User: An arginine sits in the middle of the site on my target, an EFTu-like domain-containing protein from Bacteroidota. How does my 81-residue minibinder engage it?

Target: MGKAFGTDSQSTAVTAKYTIKDTFKITGRGLVLAGHIDEGIIYIGDFIEFNALDKRRKRKITGIEGIRKANPNKTNTGLLIKCEDENEIDELRTWRPDNEVGLIFKE

Starting binder: MRKLIFELHPDPDEDDYNVIGYTEDGMGDEDMALFDAVMDALYDAGPKATLENIAKAVRAKLPDLTVEIDEDANTVEVWEN

Structure prediction before any mutation:
């Protein structure tokens, strides 16, 4: 019996993909990844796995927000993520995403 | 309706602002559509995103809603009365 049969692991199944174009800090809420959804549906409580500043990171999505700018460059959705601490928030604010694709998981 | 918040963030690499739209519980389809409609109307008219220009766009498009500028928070807040 194959692993995909009765043990289809929900924790390893990608449920959406999201292109990261920028980051923002919202006072009192935390760090927002800015970009757009490429495929799938993202829910609050999902996790995003991505590379930033030479580290593979997996962070819980705690909010989904709208983003607009005069020259949008396909940036229309924000993902509020739970960083490990304020140092990570400050660190990711220095990161220049180059269309990094984040993979979305339910767990 | 939950309070919809428009929050301005300066873009340090461009002389521009990013506007982030959120509610306390996240954005449903109606919240996102309203946010996008207001921002589309603002940018179609050509002015840059400022608190006053966002509030003006909300009042013009949705005159029945309450609009409040909070300069300390750099936000425009919108809700039904």
């Amino acid at each position: 019996m194959g692993k995909a049969f009765g043990t289809d692991s929900q924790s390893t199944a990608v449920t959406a993909k999201y292109t990261i174009k920028d980051t923002f800090k919202i006072t009192g809420r935390g760090l927002v990844l800015a970009g757009h959804i490429d495929e799938g549906i993202i829910y609050i409580g999902d996790f995003i796995e991505f590379n930033a500043l030479d580290k593979r990171r997996k962070r819980k999505i705690t909010g989904i927000e709208g983003i607009r700018k005069a020259n949008p460059n396909k940036t229309n959705t924000g993902l509020l993520i739970k960083c490990e601490d304020e140092n990570e928030i400050d660190e990711l604010r220095t990161w220049r995403p180059d269309n990094e694709v984040g993979l979305i998981f339910k767990e | 309706m939950r309070k919809l918040i428009f929050e301005l963030h300066p873009d340090p690499d461009e002389d521009d602002y990013n506007v982030i739209g959120y509610t306390e519980d996240g954005m449903g389809d109606e919240d996102m559509a309203l946010f996008d409609a207001v921002m589309d109307a603002l940018y179609d008219a050509g002015p840059k995103a400022t608190l006053e220009n966002i509030a003006k766009a909300v009042r013009a498009k949705l005159p029945d809603l309450t609009v409040e500028i909070d300069e300390d928070a750099n936000t425009v807040e919108v809700w039904e009365n």

Reply: That is the target's R68. The binder's first helix surrounds it with F35, D36, M39 and D40, while the binder's second strand pairs with the target's backbone at G66 and R68. Every structure and binding outcome here is computed, not measured.

User: Round one is I20→L. This second-strand isoleucine rests against the target's F24, I26 and E65. Any binding benefit?

Reply: No predicted benefit, and no harm. Leucine keeps the target's F24 and I26 and trades E65 for I67, apparently an even exchange. The starting design remains the current lead, which each round builds on and is compared with.

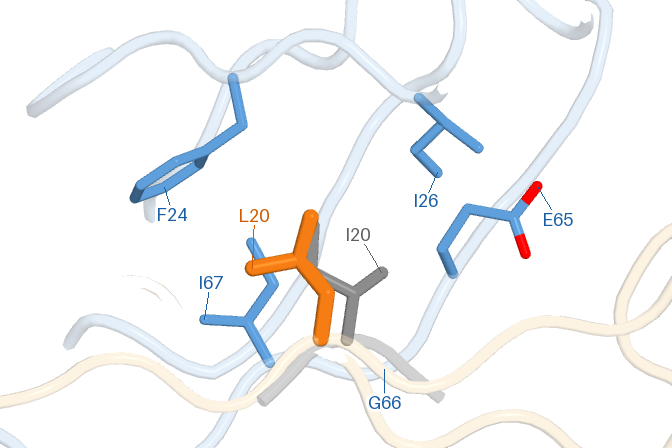
I20→L near the target's F24, I26, E65 and I67, with the old side chain gray, the new one orange and target residues blue. Throughout, dashed lines are the polar contacts of just the one model drawn; the text counts only contacts that most of the models share.

User: The binder's F35 lies across the target's G66, I67 and R68. Is the F35→Y variant predicted to bind more strongly?

Reply: No, it appears to bind far more weakly, with no reliable bound arrangement. Glycine lets a ring lie close to the target's backbone, where an added hydroxyl may lack room or a hydrogen-bond partner.

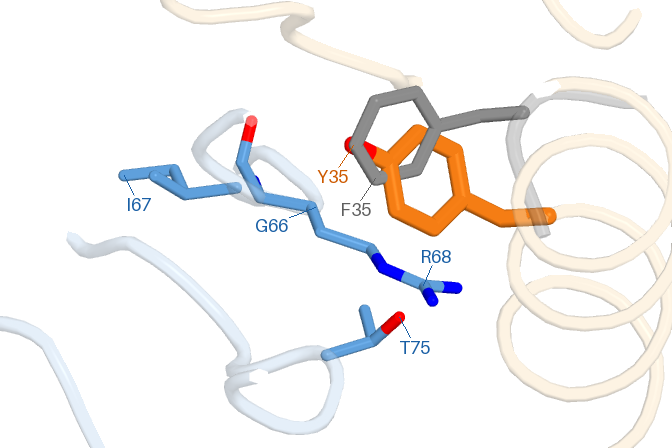
F35→Y beside the target's G66, I67, R68 and T75.

User: One helical turn along, the binder's M39 leans on the target's R68. Give a verdict on M39→Q: tighter, looser or the same?

Reply: Far looser, as modelled, and the binder no longer docks convincingly. Methionine probably covers the hydrocarbon part of the arginine, a job that suits a polar amide poorly despite its similar length.

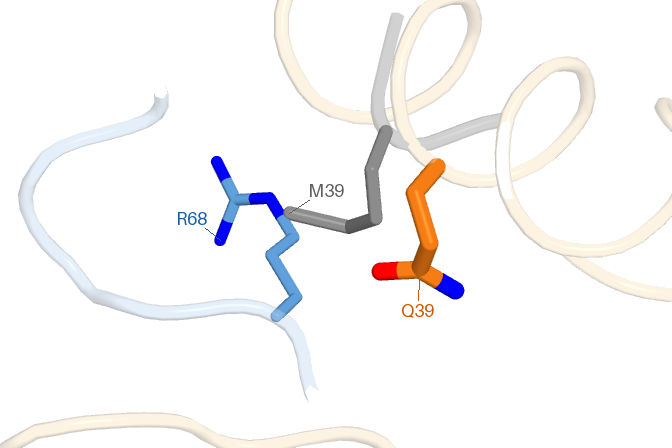
M39→Q beside the target's R68.

User: Is it true that F35→W, replacing the ring over the target's G66, I67 and R68, would leave binding unaffected?

Reply: No, predicted binding drops sharply, again without a dependable complex. Tyrosine and tryptophan both add bulk and a polar group, which suggests a snug, nonpolar space fitted to phenylalanine.

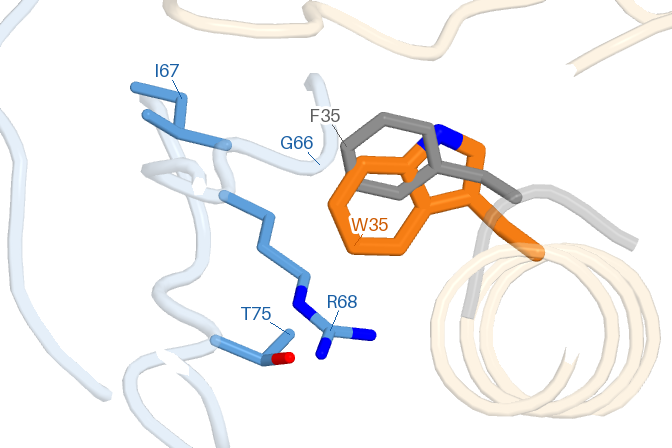
F35→W with the target's G66, I67, R68 and T75.

User: The binder's E7 and E14 graze the target's I26 and K69 respectively, and its Y22 contacts the target's I26, R29 and E65. E7→R + E14→S + Y22→F: good idea or bad?

Reply: Bad idea; binding is expected to drop. R7 and S14 hold no lasting contact, and F22 keeps only the target's E65, though the binder's D36 gains a hydrogen bond to the target's T75. Removing two acids near a basic surface may hurt, but the three effects cannot be separated.

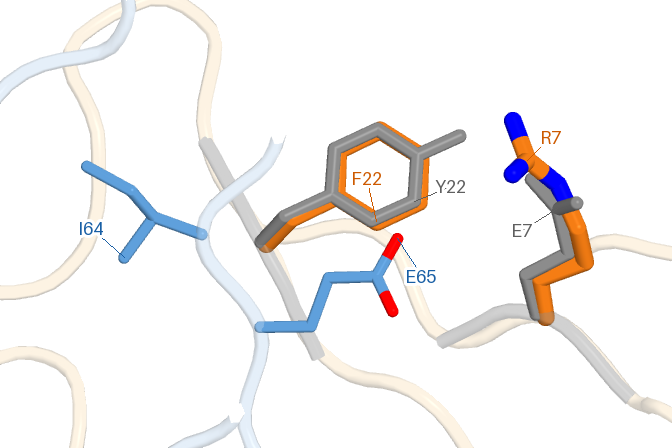
Y22→F and E7→R with the target's I64 and E65, the old binder overlaid on the new pose.

User: Any benefit from I20→A, shortening the side chain that meets the target's F24, I26 and E65?

Reply: Neither benefit nor harm is predicted. Alanine reaches only the target's F24, so the other contacts seem to contribute little in this setting. The current lead keeps isoleucine.

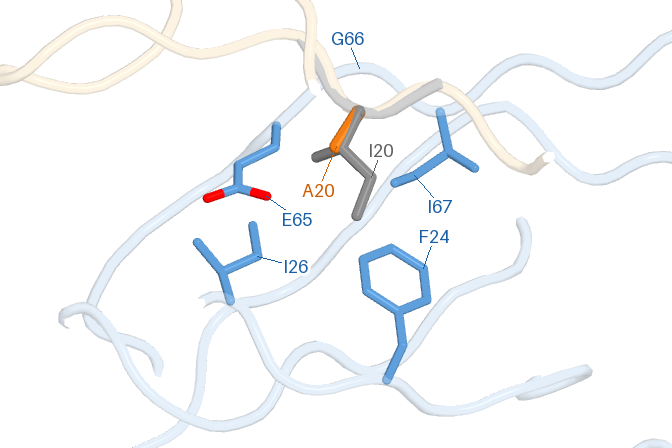
I20→A among the target's F24, I26, E65 and I67.

User: The binder's loop residue D16 brushes the target's K69, A70 and N71. Is the D16→F variant predicted to bind more strongly?

Reply: No, it appears to bind more weakly. The ring settles against the target's A70, but so small a patch may not repay putting a greasy group where aspartate suits a watery loop.

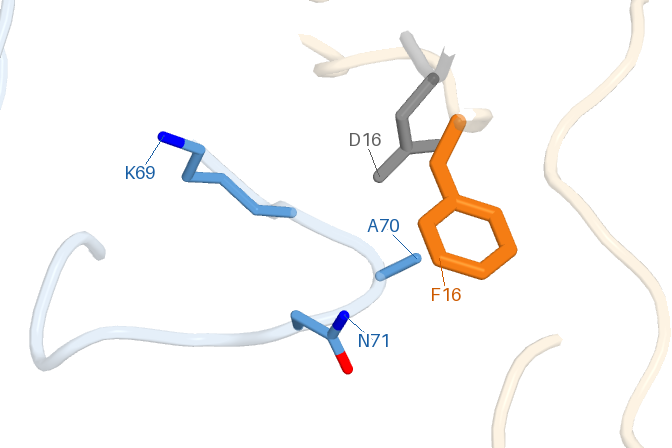
D16→F near the target's K69, A70 and N71.

User: The binder's G21 pairs with the target's G66 backbone, and its M39 covers the target's R68. Its Y43 rests on the target's K69 and A70, hydrogen-bonding to the latter's backbone. Your verdict on G21→Q + M39→Q + Y43→W?

Reply: Far looser in the prediction, with no trustworthy placement. M39→Q does that alone, so this says little about the other two replacements.

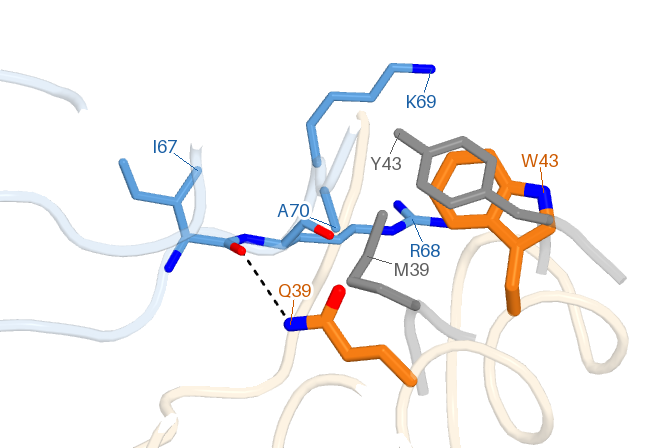
Y43→W and M39→Q along the target's I67, R68, K69 and A70.

User: The binder's L8 has no regular target contact, its H9 touches the target's F24 and I26, and its N18 touches the target's F24 and K69. Would L8→I + H9→S + N18→L leave binding unaffected?

Reply: No, predicted binding rises, and this becomes the current lead. L18 spans the target's F24, I26 and K69, S9 only skims I26, and I8 stays off the interface. The binder's E7 and D13 gain salt bridges to the target's R29 and R93 respectively, and its I20 reaches R29, while its Y43 loses the hydrogen bond. Leucine plausibly suits this hydrophobic patch better than asparagine, but the credit belongs to the set.

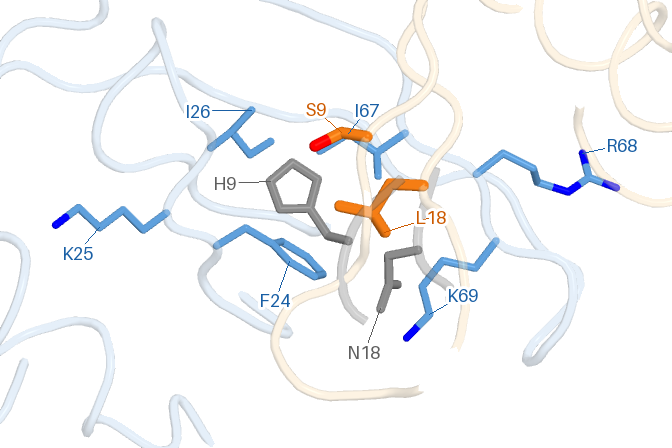
N18→L and H9→S near the target's F24, I26 and K69.

User: The binder's loop residue D11 forms a salt bridge with the target's K69. Is D11→A a good idea or a bad one?

Reply: Neither, really. Modelled binding holds steady although alanine loses the contact, perhaps because the binder's E14 also pairs with that lysine. D11 stays.

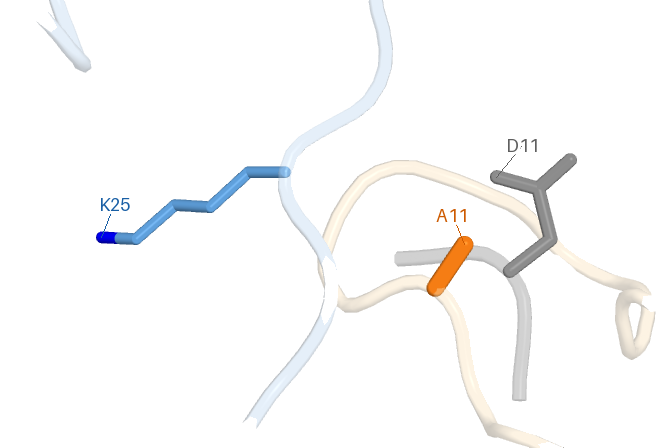
D11→A with the target's K25, the old binder overlaid on the new pose.

User: The binder's V19 shares a backbone hydrogen bond with the target's R68. Any benefit from V19→W?

Reply: None. It's a large predicted liability. The backbone bond survives and the binder's D36 gains packing against the target's T75, but the binder's E14, I20 and M32 lose the target's K69, R29 and T77 respectively. Such scattered losses suggest that the bulky ring disturbs how the strand and helix sit.

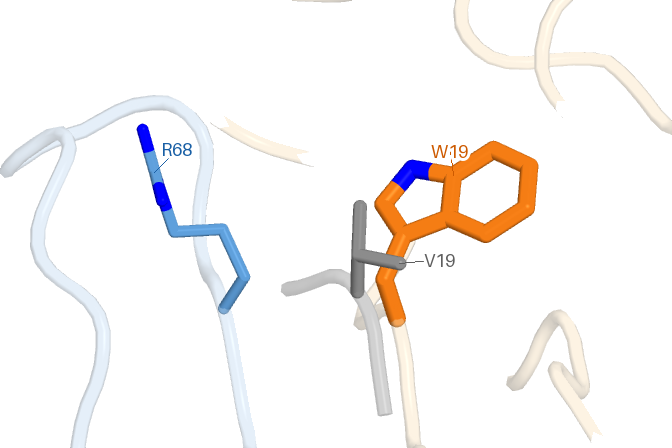
V19→W opposite the target's R68.

User: The binder's S9 skims the target's I26, its I20 meets the target's I26, R29 and E65, and its M39 covers the target's R68. Is S9→V + I20→H + M39→W predicted to bind more strongly?

Reply: No, it appears far weaker, and no credible complex emerges. Losing methionine is a suspect, given M39→Q, but any of the three could contribute.

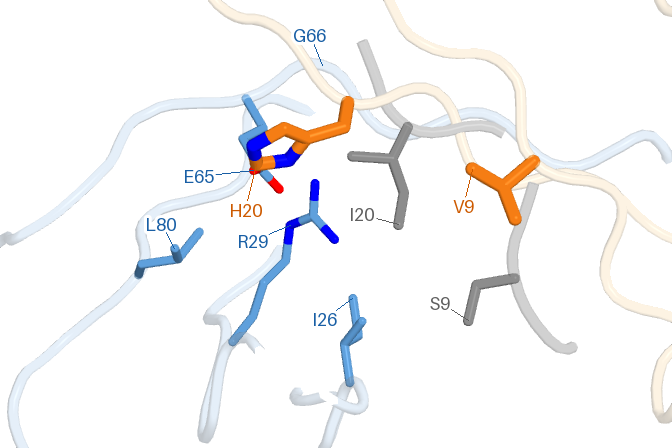
I20→H and S9→V overlaid on the earlier design's pose, near the target's I26, R29 and E65.

User: I20→L comes up again, with isoleucine now against the target's I26, R29 and E65. Tighter, looser or the same?

Reply: Tighter, by prediction, and L20 joins the current lead. It keeps the target's I26 and R29 and exchanges E65 for I67. The same replacement is neutral in round one, so the changes at binder positions 8, 9 and 18 probably create a setting where leucine's shape pays off.

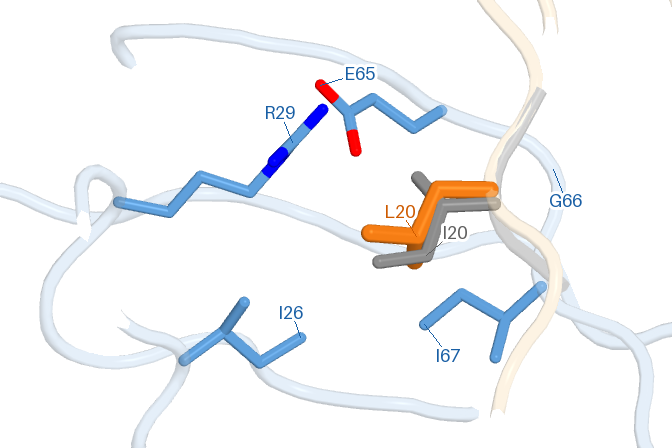
I20→L among the target's I26, R29, E65 and I67.

User: The binder's Y43 now lies along the target's R68, K69 and A70. Is it true that Y43→E would leave binding unaffected?

Reply: No, computed binding falls steeply, leaving no convincing docked structure. An acid looks attractive beside two basic residues, but the ring's broad packing surface probably matters more than added charge.

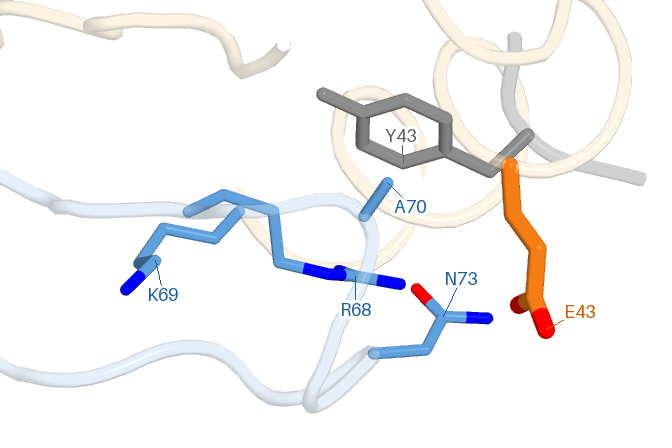
Y43→E overlaid on the earlier design's pose, beside the target's R68, K69, A70 and N73.

User: The binder's L20 touches the target's I26, R29 and I67. L20→R: good idea or bad?

Reply: Bad idea; predicted binding drops a long way. Arginine keeps the target's I26 and forms a salt bridge with its E65, but sits near its positive R29. The binder's E7, D13 and E14 lose their salt bridges, though its Y43 picks up the target's N73. Repulsion and lost pairings likely outweigh the new bridge.

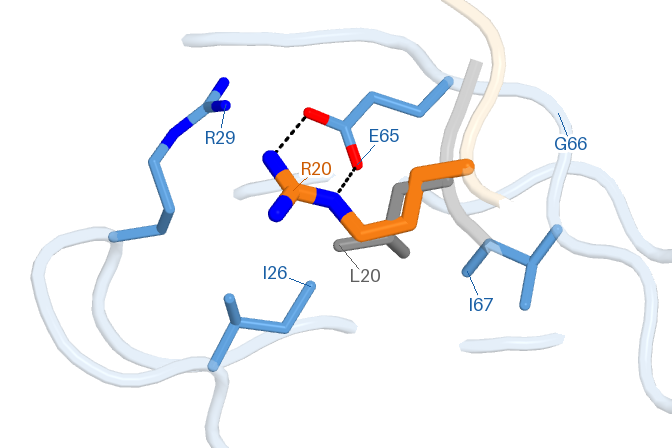
L20→R near the target's I26, R29 and E65.

User: The binder's G26 grazes the target's I44 and I64, its D40 forms a salt bridge with the target's R68, and its Y43 covers the target's R68 through A70. Any benefit from G26→W + D40→E + Y43→W?

Reply: None. It's a major predicted liability, and the binder shifts position. W26 meets the target's I41 and Y43, E40 has no stable partner, and W43 contacts the target's R68, N73, K74 and T75. Other contacts form, but the binder's D13 and E14 lose salt bridges and its L18 leaves the target's F24. The large rings may draw it into a poorer fit, though no single replacement can be blamed.

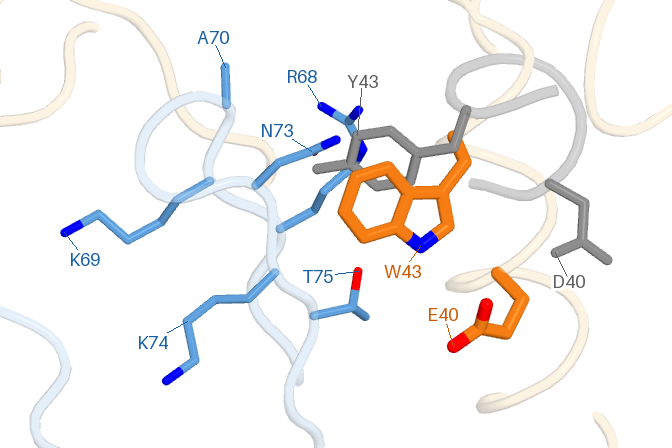
Y43→W and D40→E near the target's R68, N73, K74 and T75.

User: The binder's loop residue G28 makes no sustained target contact. Is the G28→D variant predicted to bind more strongly?

Reply: Yes, it appears to bind more strongly, and becomes the current lead. Aspartate has no steady partner either, and the binder's L18 loses the target's F24, so the contacts do not explain the gain.

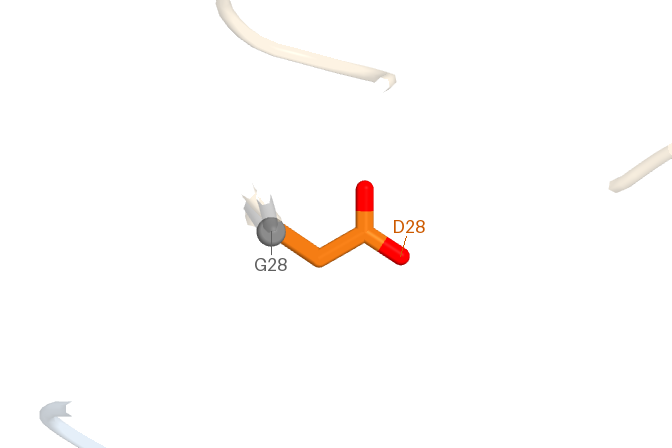
G28→D, with no target residue close enough to show.

User: Which design comes out best overall?

Reply: The one carrying L8→I + H9→S + N18→L + I20→L + G28→D, which is predicted to bind far better than the start.

Its sequence: MRKLIFEISPDPDEDDYLVLGYTEDGMDDEDMALFDAVMDALYDAGPKATLENIAKAVRAKLPDLTVEIDEDANTVEVWEN

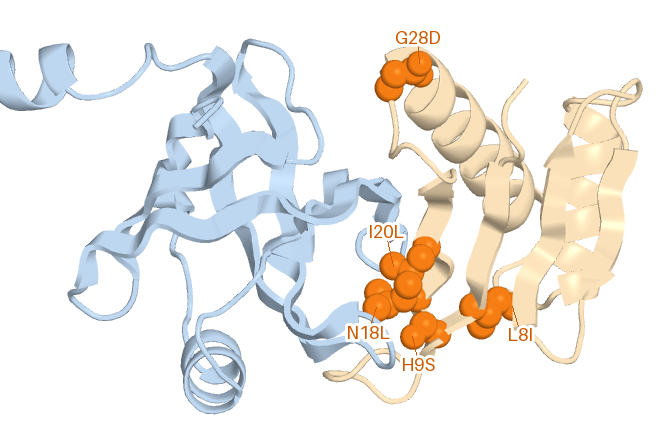
The whole final complex, with the target pale blue, the binder pale orange and side chains that differ from the start as orange spheres.

User: What does this target want from a binder?

Reply: The predictions favor a strand whose V19 and G21 pair with the target's backbone, beside a helix that encloses the target's R68. On that helix they favor phenylalanine at 35, methionine at 39 and tyrosine at 43, with D36 and D40 supplying salt bridges. Leucines at binder positions 18 and 20, in combination with I8 and S9, suit the patch around the target's I26. Flanking acids meet the target's R29 and K69, although the binder's D11 seems dispensable, and aspartate is preferred to glycine at binder position 28.

On the binder, the predictions argue against larger rings at 35, glutamine at 39, glutamate at 43, positive charge at 20 and bulky aromatics at 16 or 19.